A protein surface that mixes greasy side chains with acidic ones poses an awkward chemical problem. A binder gains by covering the nonpolar parts, but any charge or backbone group it buries along the way needs a partner to replace the water it loses. The site here, on a bacterial VOC domain-containing protein, is such a mixture: aromatic rings, a loop containing prolines, and acidic residues on nearby helices.

The target sequence is: MFFQCAEAFVTIATNNFSELVDFYIQFLSQKPSNYIPNVYAQFQLSGLKIAIFKPKESHLAEFNDSFKSSMSLCLEVKDLETVMSHLENLGHPPFHEITNASHGREVYAYDIDGNRIILHQSHAKGKF

The binder is a nanobody, which starts as: EVQLVESGGGLVQAGGSLRLSCVASGITLENRRMAWYRQPPGNERDWVATIFRELTKYADSVKGRFTVSRDNAKNTLYLQMNSLEPEDTATYYCWDGRRRIWGQGTLVTVSS

The two are predicted to dock like this:
Amino acid sequence: MFFQCAEAFVTIATNNFSELVDFYIQFLSQKPSNYIPNVYAQFQLSGLKIAIFKPKESHLAEFNDSFKSSMSLCLEVKDLETVMSHLENLGHPPFHEITNASHGREVYAYDIDGNRIILHQSHAKGKF
Amino acid sequence: EVQLVESGGGLVQAGGSLRLSCVASGITLENRRMAWYRQPPGNERDWVATIFRELTKYADSVKGRFTVSRDNAKNTLYLQMNSLEPEDTATYYCWDGRRRIWGQGTLVTVSS
């Protein structure tokens, strides 16, 4: 018996819907691919769909501490310094310096709700 | 309604210190990305410092001299400015990164 899944994507709950969607529009330089104001928005990344939604009020407490989540959105990028400068221009500079590792370089960034975005640049230059 | 009100600006001699305050109403500052910007006379607004929970970051021009902090009980953001230089002369603005709201600013003048 093998696990079967027709589709997989990541969801981000927020009580700051308009602001968080605007952050991702600007950060990703793209409009949402499926958008219902104050309800739901989707973004299509390379090989990954992310969806932003406003949860029911009765569920808010379950989603309210993004800073302690073990999960992160990891983005493989062509030029780490360019993405860091882009975030700085949006008013959301990363807080830490670039970390070097055997597989590449990385830095943590955070969206307006504190969801962690790991920006990674592989040593393997052929990915782009 | 969200308001950010800066205070603590004034005239100070080079080498002196000032502490700026930004009192927020209509929002709670705890766990919120907040920043200080400054606008020198006749120039564009420059980023100075950001705080997000316990994470802080500073522009190179102010590192080691300025400290951003927050008092959640008073719902107030601070900028401690030490070793002031004439180049620090500017109107200083508090900024809320979630709503993208600015305060009205407080003028700091550093005389030589």

Residues are numbered sequentially along each chain, with no antibody numbering scheme. All the complexes are computer models, and every binding outcome is a prediction drawn from them, not a measurement.

At the start, the binder's CDR2 loop lays Phe52 against target Phe67, Phe95, Tyr110 and Gly114. Arg33 in CDR1 hydrogen bonds to target His92, and Arg99 in CDR3 forms a salt bridge with target Glu19. This is the current lead, and each design is built on and compared with the lead of the moment.

With F52Y/T56I/G97D/R98S, predicted binding is weaker. The model cannot place this variant reliably, so its new contacts are unknown. Tyrosine adds a hydroxyl to a ring that sat among target aromatics, while the CDR3 swaps make the loop more negative near target Glu19. Either could be costly, and the starting design stays.

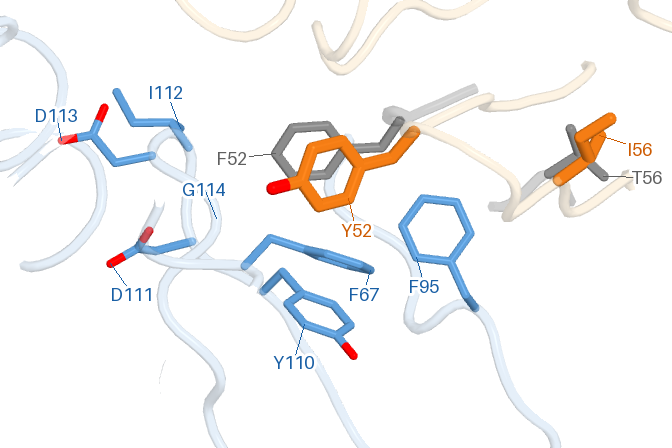
The F52Y/T56I swaps near target Phe67, Phe95 and Tyr110, with old side chains in gray, new ones in orange and target residues in blue. Here and below, any dashes link polar atoms that lie close in one sampled model; the discussion ignores those that don't recur across predictions.

R99K/R100I decreases predicted affinity and leaves the pose uncertain. In the current lead, Arg99 pairs with target Glu19, while Arg100 only grazes target Gln26 and Leu90. Lysine keeps its position positive, but isoleucine removes a charge beside an acidic helix. This design cannot separate the two effects.

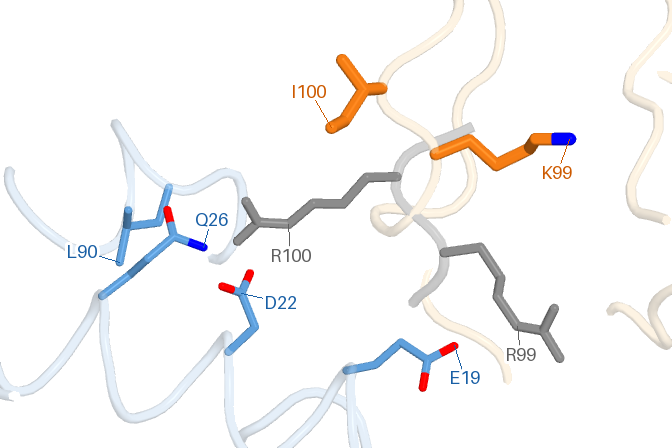
R99K/R100I laid onto the earlier pose, near target Glu19, Asp22, Gln26 and Leu90.

For F52W/L55M, predicted binding is much stronger. Trp52 meets the same target residues as phenylalanine did, with a broader ring, and Met55 keeps leucine's contact with target Phe95 but loses Tyr110. Elsewhere, binder Arg33 leaves target Phe95 and bonds to the backbone of Asp111, and the framework's Tyr37 bonds to the backbone of target Asn89 and Gly91. Binder Arg53 gives up its salt bridge to target Asp65. The pair seems to reseat the nanobody, and both swaps enter the current lead.

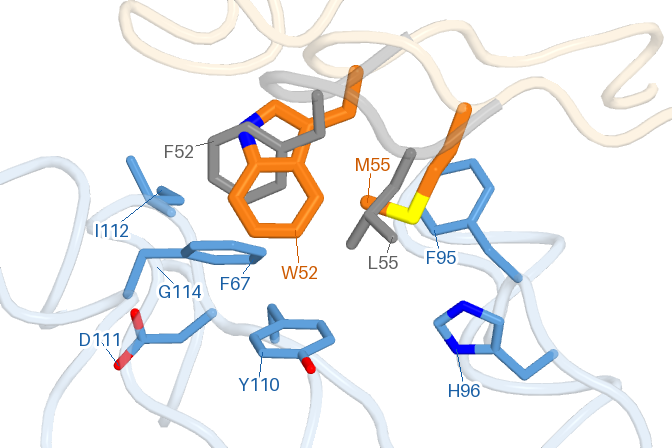
F52W/L55M beside target Phe67, Phe95, Tyr110 and Gly114.

Predicted affinity decreases sharply with T50N/R98Q. Locally, little looks amiss: Asn50 keeps threonine's hydrogen bond to the backbone of target Gly91 and its packing on Pro93 and Phe95. Gln98 hydrogen bonds to target Asn16, which arginine only leaned on. Farther off, binder Tyr37 loses its backbone bonds and Lys57 slips off target Pro93. Regaining the salt bridge to target Asp65 and adding a touch between binder Met55 and target Phe67 apparently do not compensate.

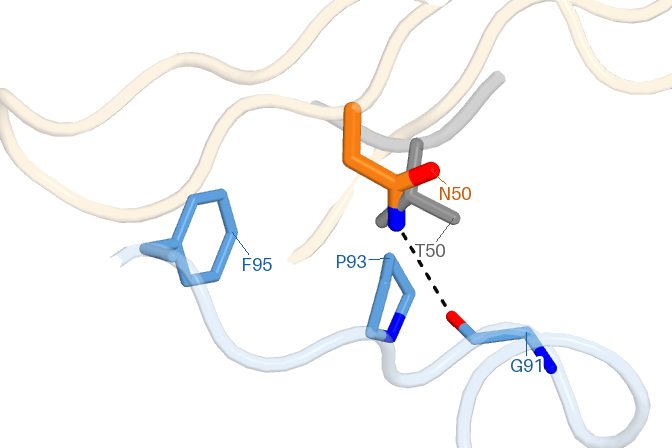
T50N next to target Gly91, Pro93 and Phe95.

R53S/R98F makes predicted binding far weaker, with no dependable pose to inspect. Binder Arg53 rested on target Phe67, and Arg98 on target Asn16. Serine is probably too short to cover that ring, and phenylalanine offers a polar neighbor little. Both swaps also remove positive charge facing an acidic surface.

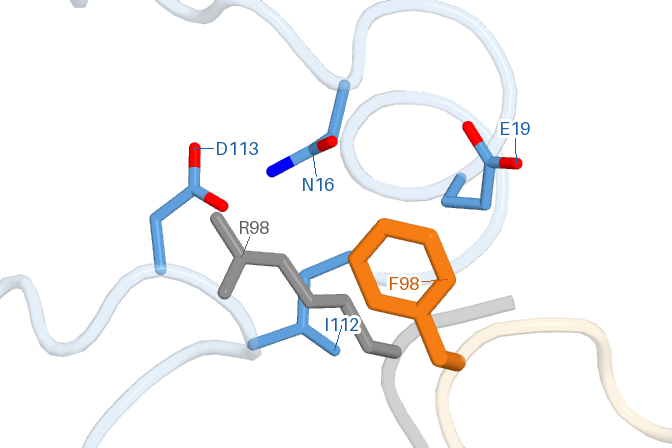
R98F near target Asn16, Glu19, Ile112 and Asp113.

Next comes W52F/Y58E/G97A/R99H, and predicted affinity decreases steeply. The model does not settle on a complex. Phenylalanine shrinks the ring at position 52 again, and histidine, usually neutral, is a poor substitute in the salt bridge to target Glu19. Binder Tyr58 had no consistent contact and Gly97 only faint ones, though the blame cannot be divided.

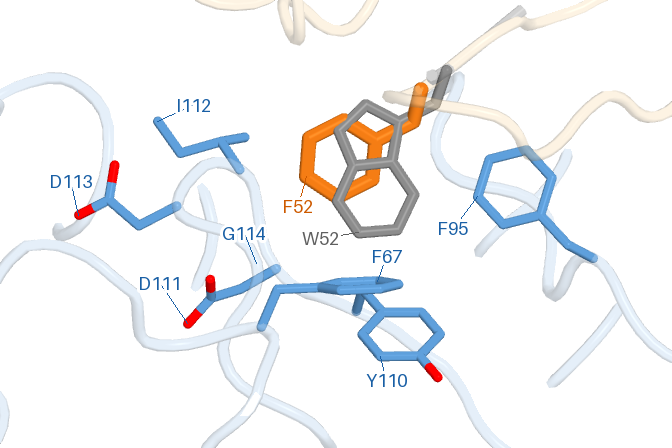
W52F among target Phe67, Phe95, Tyr110 and Gly114.

Under R53T/G97A/R99S/R100Q, predicted binding is much weaker and the placement unclear. In the current lead, binder Arg100 now lies against target Glu19 and Ile112, forms a salt bridge with Asp22 and hydrogen bonds to Gln26. Glutamine can hydrogen bond but carries no charge. With Arg53 and Arg99 also gone, lost electrostatic attraction is a reasonable suspect.

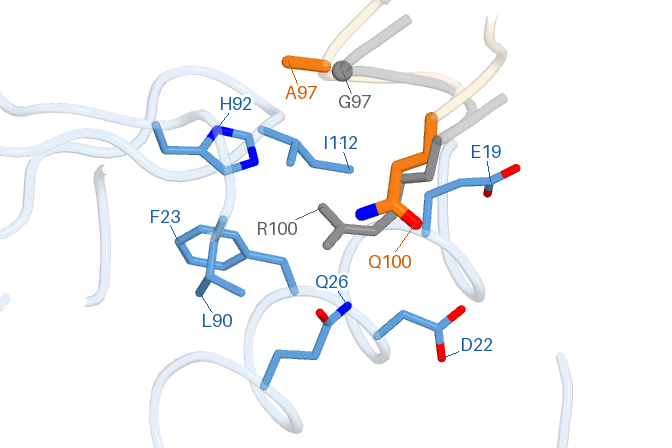
R100Q/G97A near target Glu19, Asp22, Gln26, His92 and Ile112.

T50S/R99L brings a large decrease in predicted affinity, and no trustworthy pose. Serine retains the hydroxyl of binder Thr50 but drops a methyl group that may help it fit against target Pro93 and Phe95. Leucine cannot pair with target Glu19 as arginine did. Either loss might matter.

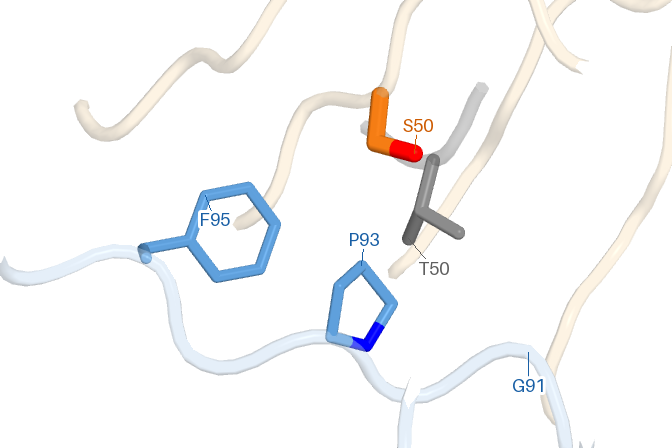
T50S beside target Gly91, Pro93 and Phe95.

With K57I alone, predicted binding is far weaker. Binder Lys57 lays its flexible chain along target Pro93 and Phe95 and hydrogen bonds to the backbone of Pro94. Isoleucine is shorter and branched, and its side chain cannot donate that bond. The variant's pose is unresolved, but the result suggests that this position needs reach and a polar tip as well as nonpolar surface.

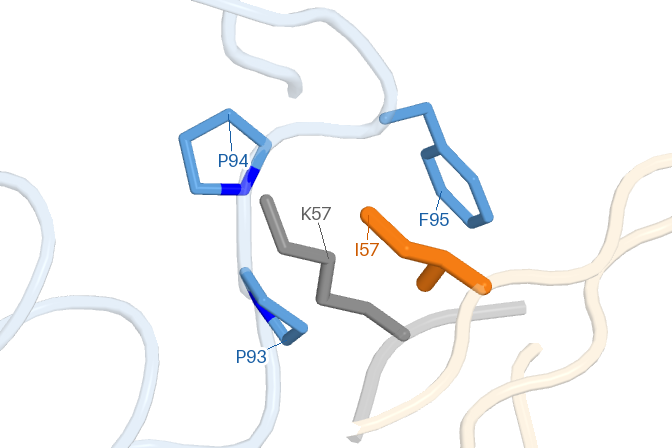
K57I against target Pro93, Pro94 and Phe95.

Predicted affinity decreases heavily for T50D/T56G, whose docking is also uncertain. Aspartate would put a negative charge where binder Thr50 meets the backbone of target Gly91 and the rings of Pro93 and Phe95, an unwelcoming spot for a carboxylate. Thr56 only brushed target Phe95, but glycine there could loosen CDR2.

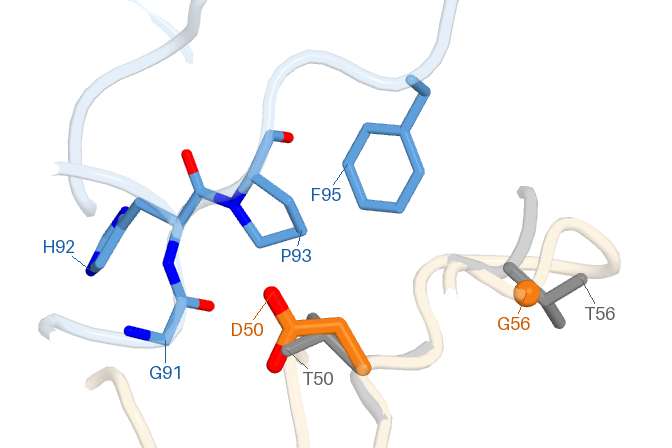
T50D/T56G laid onto the earlier pose, near target Gly91, His92, Pro93 and Phe95.

The single swap W52I leaves predicted binding much weaker, and the model loses its grip on the pose. Isoleucine is hydrophobic too, so greasiness alone is not enough. The likely difference is shape, since a compact branched chain cannot span target Phe67, Phe95, Tyr110 and Gly114 as a flat indole does.

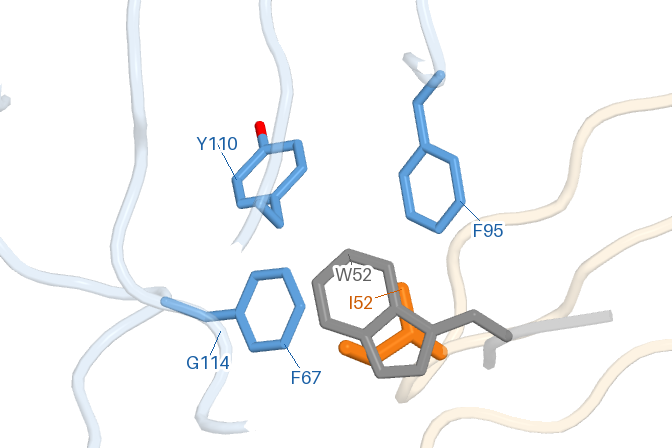
W52I facing target Phe67, Phe95, Tyr110 and Gly114.

For W52L/T56L/K57W/R98K, predicted affinity decreases greatly, without a clear binding arrangement. Leucine takes the broad ring from position 52, while tryptophan replaces the slender lysine that reached the backbone of target Pro94. This fits the single swaps at both positions and says little about Leu56 or Lys98.

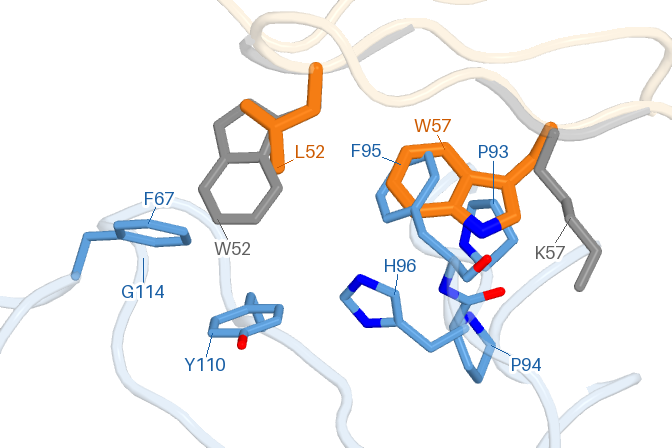
K57W/W52L laid onto the earlier pose, near target Phe67, Pro93, Pro94, Phe95 and Tyr110.

R33N/W52K/R53F/R98K yields far weaker predicted binding and an ill-defined complex. Binder Arg33 bonded to target His92 and the backbone of Tyr110 and Asp111, a span that asparagine probably cannot match. Lysine at 52 meanwhile trades the indole for a thin, charged chain, which could account for much of the loss.

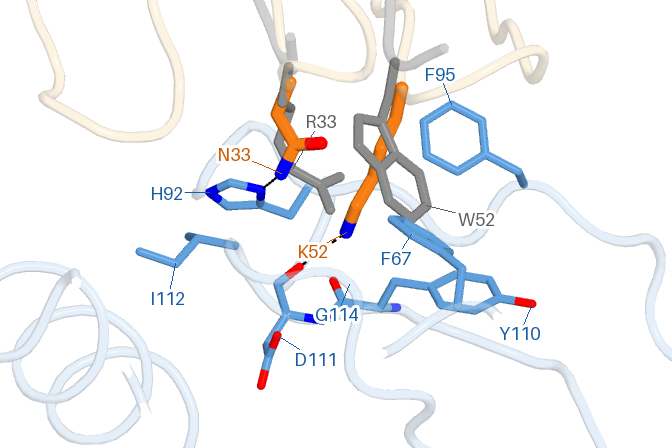
W52K/R33N near target Phe67, His92, Phe95, Tyr110 and Asp111.

With G97Y/R100I, predicted affinity decreases markedly. No reliable pose emerges, but there are plausible causes at both positions. Isoleucine cannot make the binder's polar links to target Asp22 and Gln26, and tyrosine adds bulk where glycine just skimmed target His92 and Ile112.

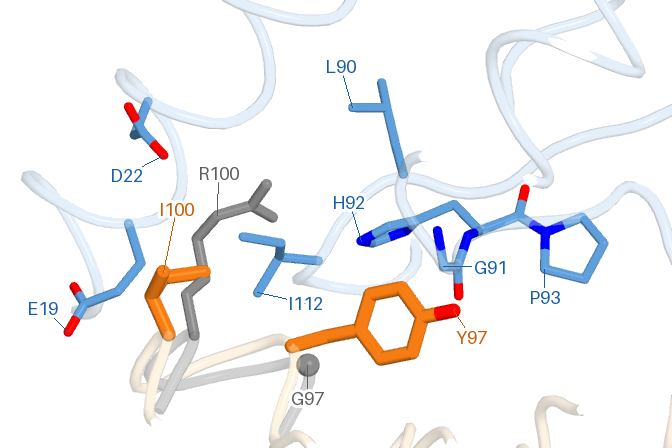
R100I/G97Y laid onto the earlier pose, near target Glu19, Asp22, His92 and Ile112.

R99K on its own makes predicted binding stronger. The salt bridge to target Glu19 gives way to a hydrogen bond with target Asn16, while the positive charge remains. That exchange does not obviously explain a gain. The earlier R99K/R100I result may reflect the isoleucine, or the different lead it was built on. Lys99 joins the current lead.

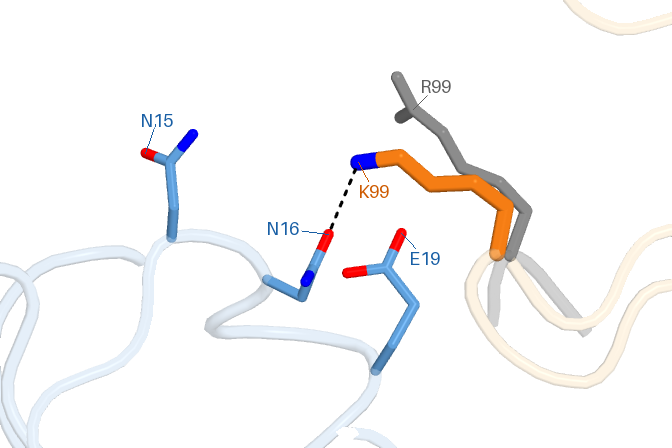
R99K beside target Asn15, Asn16 and Glu19.

Predicted affinity increases with R33P/R53L/T56Y/Y58E. Pro33 still sits against target His92 but gives up arginine's hydrogen bonds, and Leu53 covers target Phe67 without a charge. Tyr56 only skims target Phe95, and Glu58 has no lasting contact. Binder Trp52 shifts off target Tyr110 and onto Asp111, Ile112 and Asp113, while Lys57 loses target Phe95 and Arg100 loses target Ile112. Removing the long Arg33 may free room for the indole, though no swap is tested alone. All four pass into the current lead.

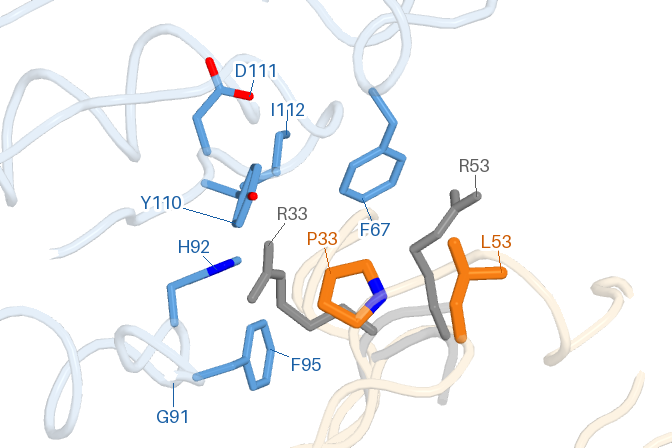
R33P/R53L near target Phe67, His92, Phe95 and Asp111.

Given W52R/L53V/Y56M/K99W, predicted binding is much weaker and the pose is in doubt. Arginine might seem suited to the target aspartates beside position 52, but it would have to replace the indole's packing on target Phe67 and Phe95 too. Valine also shortens the reach toward Phe67, and tryptophan removes the binder's charge near target Asn16.

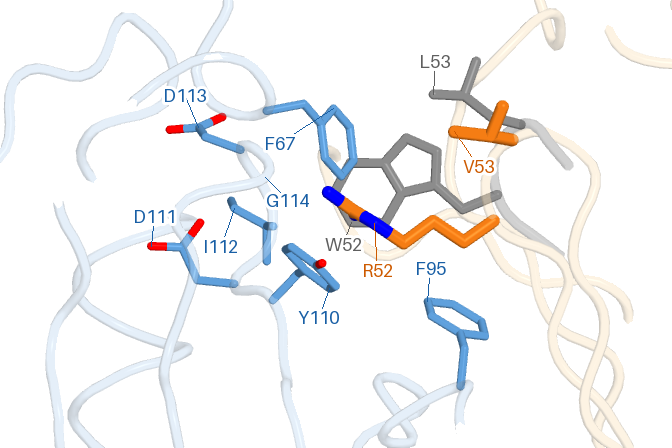
W52R/L53V laid onto the earlier pose, near target Phe67, Phe95, Asp111 and Asp113.

W52E/G97T decreases predicted affinity by a wide margin, with no convincing placement. Glutamate removes the ring and would bring negative charge close to target Asp111 and Asp113. Threonine may additionally crowd the spot where binder Gly97 approaches target His92.

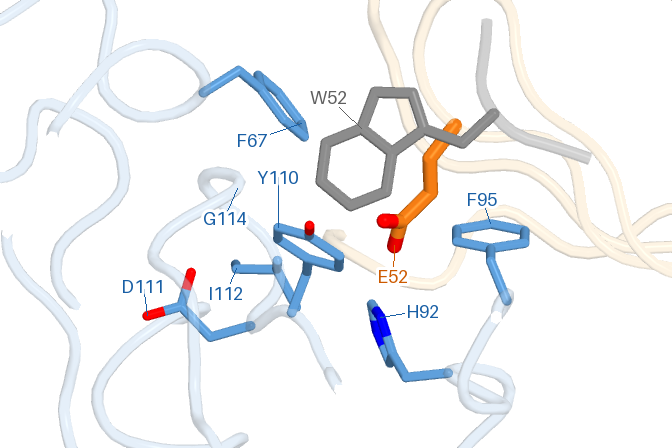
W52E among target Phe67, Phe95, Asp111 and Ile112.

With G97Y by itself, predicted binding is far weaker, and the complex cannot be modeled with confidence. Binder Gly97 hardly touches target His92 and Ile112, yet the swap is costly even with Arg100 intact. There may be no room for a side chain, or CDR3 may need glycine's backbone freedom.

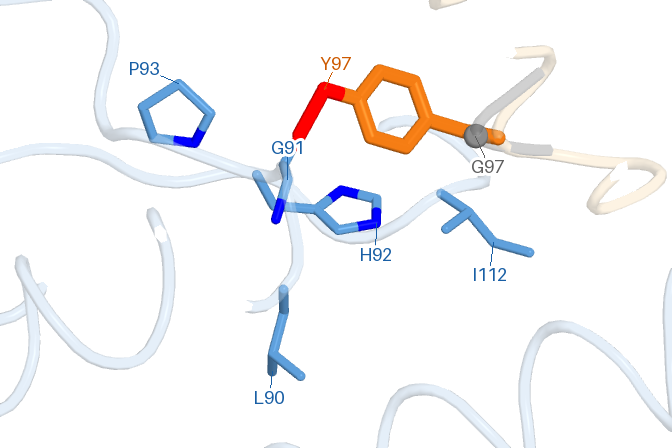
G97Y near target Gly91, His92, Pro93 and Ile112.

The best design overall carries R33P/F52W/R53L/L55M/T56Y/Y58E/R99K. Its predicted binding is much stronger than that of the start, and its interface is modeled with confidence.

Its sequence is: EVQLVESGGGLVQAGGSLRLSCVASGITLENRPMAWYRQPPGNERDWVATIWLEMYKEADSVKGRFTVSRDNAKNTLYLQMNSLEPEDTATYYCWDGRKRIWGQGTLVTVSS

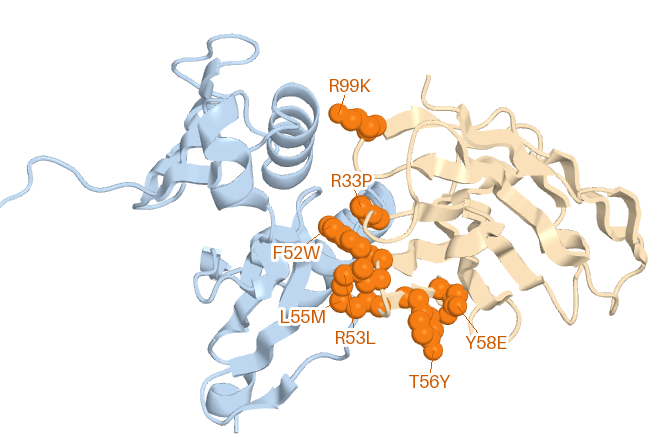
The final complex, with the target in pale blue, the binder in pale orange and side chains changed from the start as orange spheres.

For this target, the predictions favor a broad aromatic ring at binder position 52. Tryptophan there covers target Phe67, Phe95 and the stretch from Asp111 to Gly114, flanked by nonpolar Leu53 and Met55. Every design that replaces it, whether with a smaller ring, an aliphatic chain or a charge, has much weaker predicted binding.

Along the target's proline loop, the models favor side chains that both pack and make polar contacts. Binder Tyr37 and Thr50 hydrogen bond to the backbone at Gly91, and Lys57 crosses Pro93, now forming a salt bridge with target Glu88. Binder Pro33, Trp47 and Trp95 add packing around this loop.

In CDR3, the predictions favor glycine at 97 followed by positive side chains: Arg98 for target Asp113, Lys99 for target Asn16, and Arg100 for target Asp22 and Gln26. The changes to avoid are shrinking the ring at 52, putting a hydrophobic residue at 57 and adding bulk at 97. Replacing Thr50 or stripping charge from CDR3 also looks unfavorable, though that evidence comes only from combined swaps.